# Substitutions in a nanobody against a bacterial DUF4180 domain-containing protein

Target, a DUF4180 domain-containing protein: MTDGTDTTGGTAGTDRAEHIGGTTVLFCAAEGPLIRGTQDALDVIGAASGAGAAWAAVPAGRLHEDFFRLRTGVAGEVTQKFAQYGVGLAVVGDIGAHTATGTALRDLVREGNRGSALWFVADPDELRARLSPATGDRARP

Starting nanobody, numbered sequentially rather than by an antibody scheme: QLQLVESGGGLVQAGGSMRLSCAASRNIAGDMVGWHRQAPGKQRELVAKIFRRYTYYADSVKGRFTISRDNTKNTVYLQMNSLKVEDTAVYYCAAFDVPRDKQYWGQGTQVTVSS

All structures and binding outcomes here are computed predictions, not measurements.

## Candidate 1

The binder's R52, in CDR2, hydrogen-bonds to target Q39, rests against L42 and forms a salt bridge with D43. Does R52T help or hurt?

Result: It hurts predicted binding, so the starting design remains the baseline. No reliable pose emerges. In this setting, the short threonine may not make up for arginine's reach.

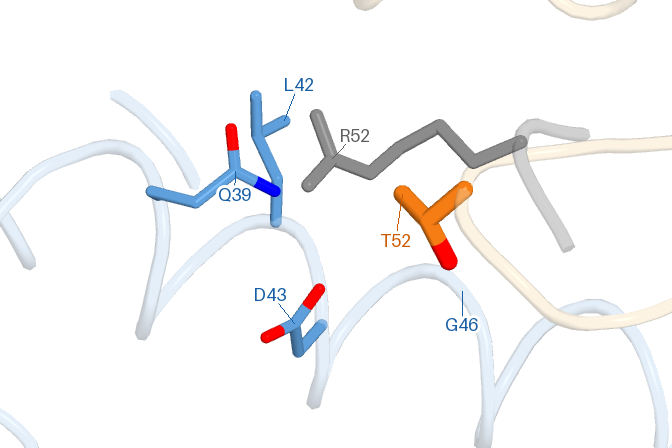
R52T near target Q39, L42 and D43, with the old side chain gray, the new one orange and target residues blue. Each close-up shows one of several predicted models, with close polar atoms joined by dashes; some don't hold up in repeat predictions, and the text doesn't count them.

## Candidate 2

R52L puts leucine at the same binder position, beside target Q39, L42 and D43. Does it make the nanobody a weaker binder?

Result: Yes, it is predicted to be weaker, and its placement is uncertain. Leucine could suit L42, but its side chain cannot hydrogen-bond to Q39 or D43, which may explain the loss.

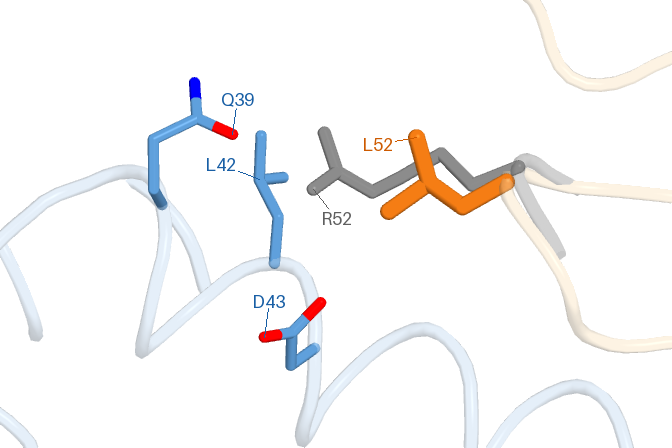
R52L beside target Q39, L42 and D43.

## Candidate 3

Binder M32 in CDR1 touches target Y85, and binder V98 in CDR3 touches Q84 and Y85. In CDR2, Y54 lies over target D43, G46 and A47, hydrogen-bonding to the D43 backbone. How does M32S+Y54M+V98W stack up against the baseline?

Result: Behind it in predicted binding, with no dependable pose. Lost packing or crowding by tryptophan could be responsible, but the effects cannot be separated.

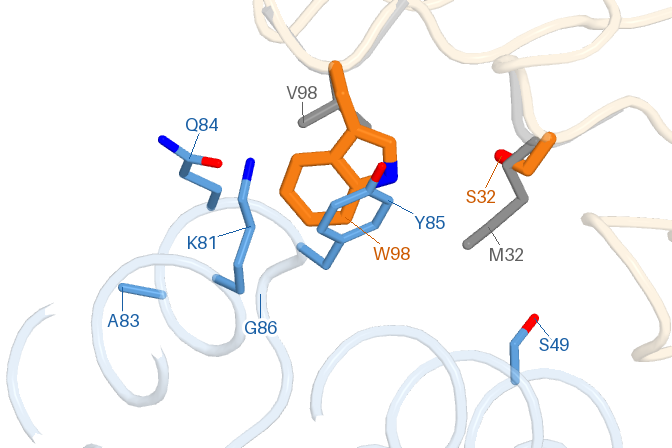
M32S+V98W laid onto the earlier pose, near target K81, Q84 and Y85.

## Candidate 4

Y54R replaces the binder ring that covers target D43, G46 and A47. Should it be considered a downgrade?

Result: Yes, a predicted downgrade, and the new contacts are uncertain. Glycine and alanine leave a shallow patch on the target helix, which probably suits a flat ring better than a flexible, charged chain.

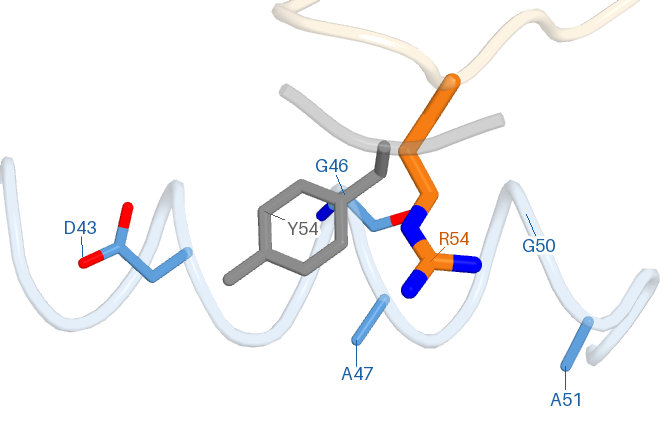
Y54R with target D43, G46, A47 and G50.

## Candidate 5

Binder G30 grazes target Y85, binder K49 touches and hydrogen-bonds to S49, and binder R53 just reaches D43. Does the nanobody bind better with G30R+K49N+R53Y?

Result: No, predicted binding is worse. With simultaneous substitutions and no trustworthy pose, the cause remains open.

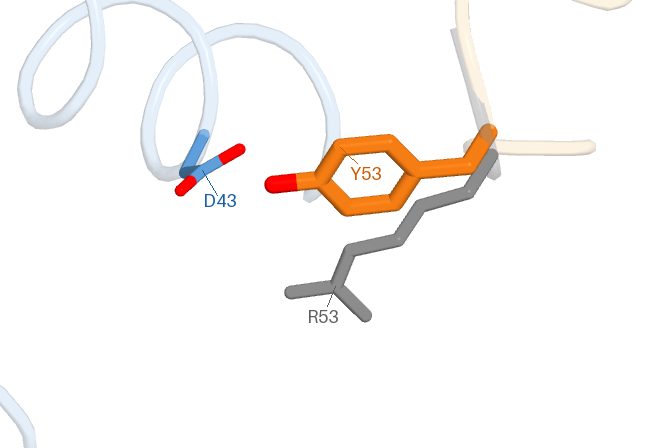
R53Y laid onto the earlier pose, beside target D43.

## Candidate 6

R53E reverses the charge of a binder CDR2 residue that only brushes target D43. Does it improve complementarity at the interface?

Result: No, modelled binding worsens, and the nanobody cannot be placed reliably. Repulsion between glutamate and D43 is a plausible cause, since charges interact even without close packing.

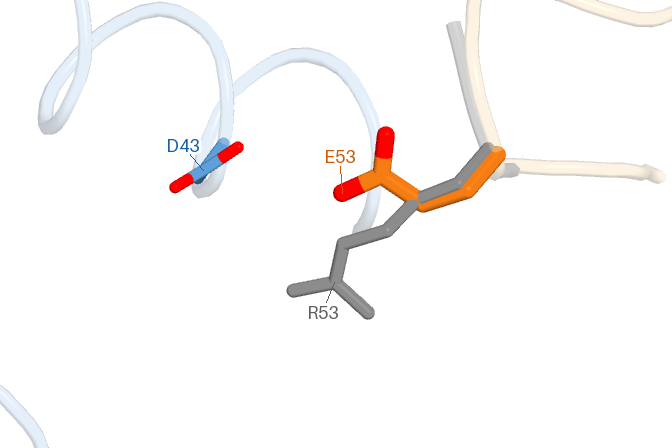
R53E overlaid on the earlier pose, with target D43.

## Candidate 7

G30D adds an acidic side chain in the binder's CDR1, where glycine makes marginal contact with target Y85. Does it help or hurt?

Result: It helps predicted binding, and G30D joins the baseline. D30 still only grazes Y85, so its contacts do not explain the gain.

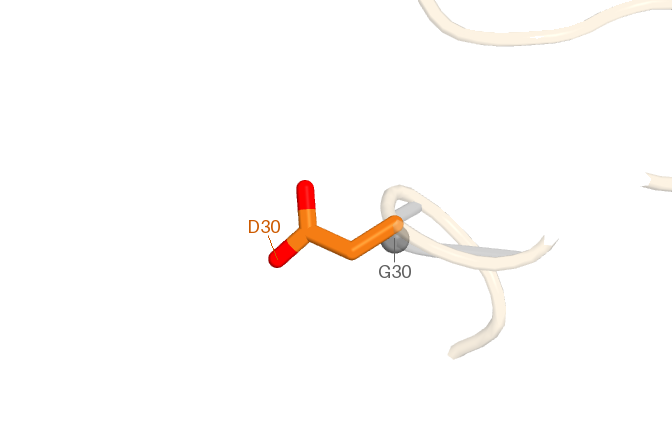
G30D, with no target residue close enough to be drawn.

## Candidate 8

In the new baseline, binder F51 in CDR2 sits against target G46 and Y85. Does F51Y weaken binding?

Result: Yes, predicted binding is far weaker, with no convincing pose. Tyrosine adds only a hydroxyl, which suggests that this spot lacks either room or a hydrogen-bond partner for it.

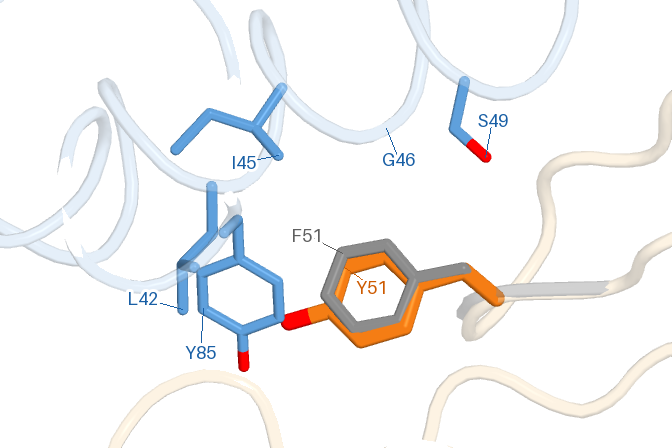
F51Y laid onto the earlier pose, among target L42, I45, G46, S49 and Y85.

## Candidate 9

Binder Y54 covers target G46 and A47 and hydrogen-bonds to the D43 backbone. How does Y54F, which removes its hydroxyl, compare with the baseline?

Result: Roughly level in predicted binding, so Y54 stays. F54 loses the hydrogen bond but lies against D43, G46 and A47. The ring appears to matter more than the hydroxyl.

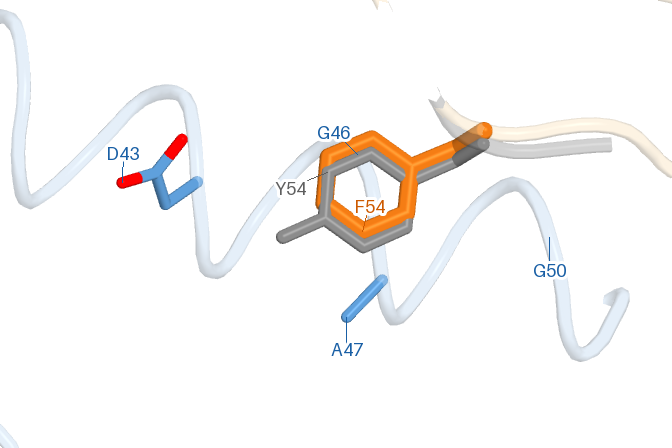
Y54F with target D43, G46, A47 and G50.

## Candidate 10

Y54V trades the same binder ring, over target G46 and A47, for a small branched side chain. Is that a downgrade?

Result: Yes, a large one in the prediction, and no clear pose is found. Since phenylalanine is tolerated, hydrophobic character alone seems insufficient: valine probably covers too little of the helix.

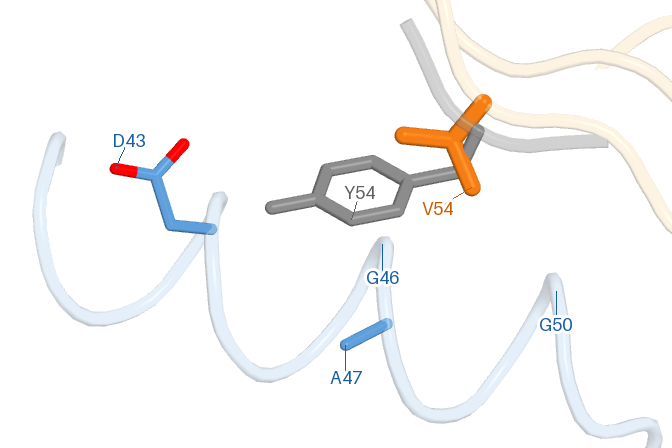
Y54V overlaid on the earlier pose, near target D43, G46 and A47.

## Candidate 11

Binder V98 nestles against target Q84 and Y85. Does the nanobody bind better with the slightly larger side chain of V98I?

Result: No, it is predicted to bind worse. Its contacts are uncertain, but space here may be too tight for an extra carbon.

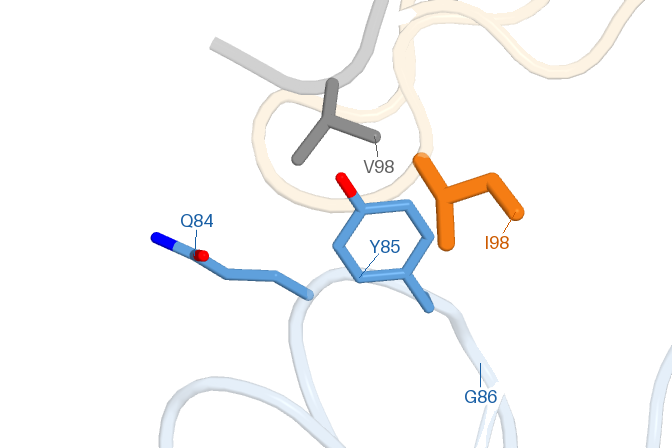
V98I laid onto the earlier pose, beside target Q84, Y85 and G86.

## Candidate 12

In the current baseline, binder R53 forms a salt bridge with target D43. Does R53H improve complementarity?

Result: No, computed binding worsens, without a dependable pose. Histidine is shorter and mostly uncharged at neutral pH, so it probably cannot sustain the salt bridge.

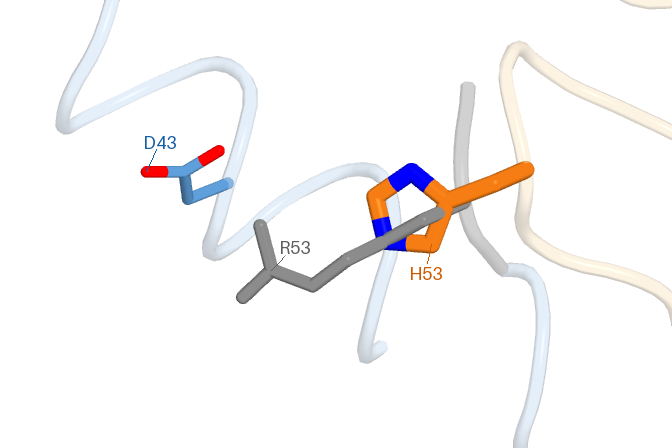
R53H beside target D43.

## Candidate 13

V98A trims the binder side chain that meets target Q84 and Y85 to a methyl group. Does it help or hurt?

Result: It greatly helps predicted binding, and the baseline becomes G30D+V98A. A98 still touches Q84 and Y85. Elsewhere, binder R52 loses its salt bridge with target D43, and binder Y54 hydrogen-bonds to the D43 side chain instead of its backbone. Given the isoleucine result, less bulk probably lets the nanobody seat more comfortably.

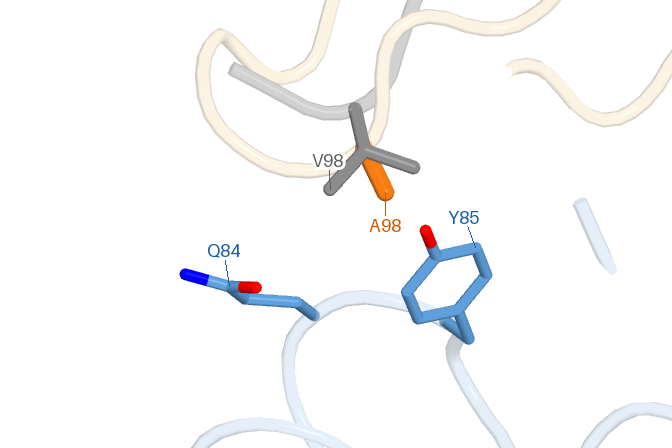
V98A with target Q84 and Y85.

## Candidate 14

Binder R52 hydrogen-bonds to target Q39 and touches L42. Binder Y54 hydrogen-bonds to D43 and covers D43, G46 and A47, while binder Y56 lies along G50, A51 and G52. Does R52W+Y54N+Y56Q make a weaker binder?

Result: Yes, far weaker by prediction, with no reliable placement. Losing the ring at 54 fits earlier setbacks, though no single substitution can be blamed.

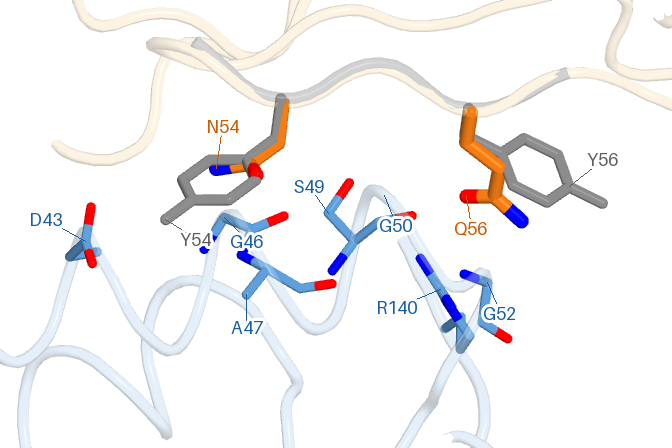
Y54N+Y56Q laid onto the earlier pose, near target D43, G46, A47, G50 and G52.

## Candidate 15

Binder F51 contacts target L42, G46 and Y85, binder R52 engages Q39 and L42, and binder T55 skims G50. How does F51L+R52T+T55P, all in CDR2, stack up against the baseline?

Result: Ahead of it in predicted binding, and all three are carried forward. L51 keeps the old contacts and adds target I45. T52 touches L42 and D43 and hydrogen-bonds to D43, while P55 still only skims G50.

Binder D30 gains a hydrogen bond to target Q39 and contact with L42, and binder Y56 reaches S49. Binder K49 lets go of S49, and binder Y54 loses its hydrogen bond to D43. R52T alone hurts the starting design, so its effect seems to depend on its surroundings, perhaps on D30 taking over at Q39. The gain belongs to the combination.

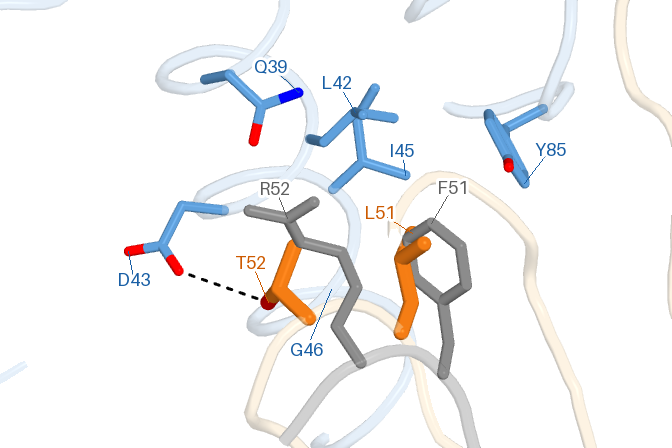
F51L+R52T among target Q39, L42, D43, I45, G46 and Y85.

## Candidate 16

Binder F96, in CDR3, leans on target Y85. Should F96I be considered a downgrade?

Result: Yes, a predicted downgrade, so F96 stays. I96 hardly reaches Y85, suggesting that the larger aromatic side chain supplies useful packing.

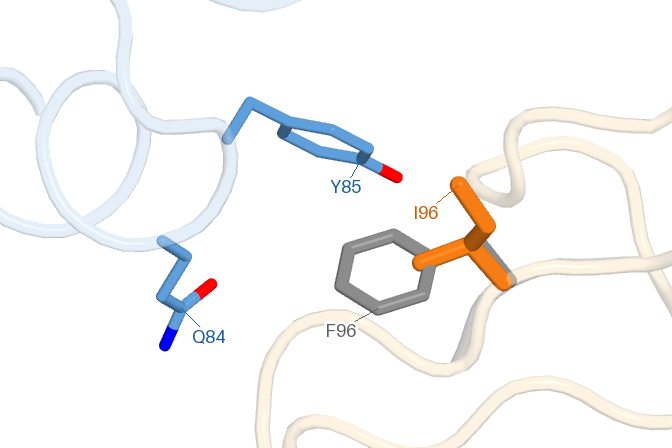
F96I beside target Q84 and Y85.

## What does this target want from a binder?

The best design carries G30D+F51L+R52T+T55P+V98A. It is predicted to bind far better than the start, and its interface is modelled with confidence.

Final sequence: QLQLVESGGGLVQAGGSMRLSCAASRNIADDMVGWHRQAPGKQRELVAKILTRYPYYADSVKGRFTISRDNTKNTVYLQMNSLKVEDTAVYYCAAFDAPRDKQYWGQGTQVTVSS

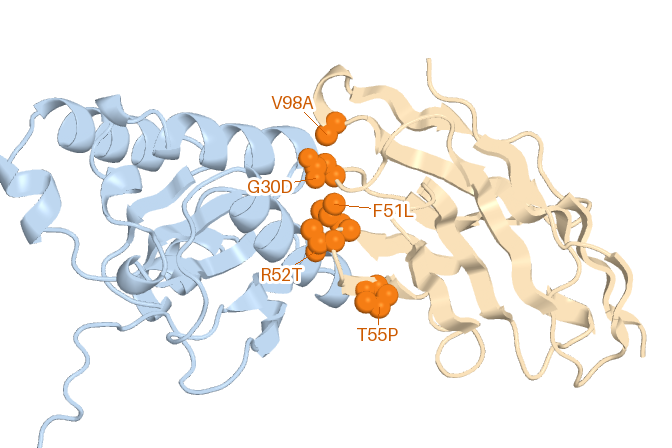
The final complex, with the target pale blue, the binder pale orange and side chains that differ from the start as orange spheres.

Around target Q84 and Y85, the predictions favor nonpolar side chains of well-matched size. The binder supplies a small A98, an aromatic F96, M32, and L51, which also meets target L42, I45 and G46. Shrinking position 98 gives the clearest gain from a single substitution.

Along the shallow stretch from target G46 to G52, they favor an aromatic ring at binder position 54, with or without a hydroxyl. Binder Y56 extends that cover, though it is never changed alone.

Near target Q39 and D43, they favor polar partners. Binder R53 forms a salt bridge with D43, and binder T52 hydrogen-bonds to it, though threonine is supported only in combination. Binder D30 hydrogen-bonds to Q39, touches L42 and makes a backbone hydrogen bond with Y85.

On the binder, the predictions argue against extra bulk at 98, tyrosine at 51, losing the ring at 54 or 96, and removing or reversing the positive charge at 53.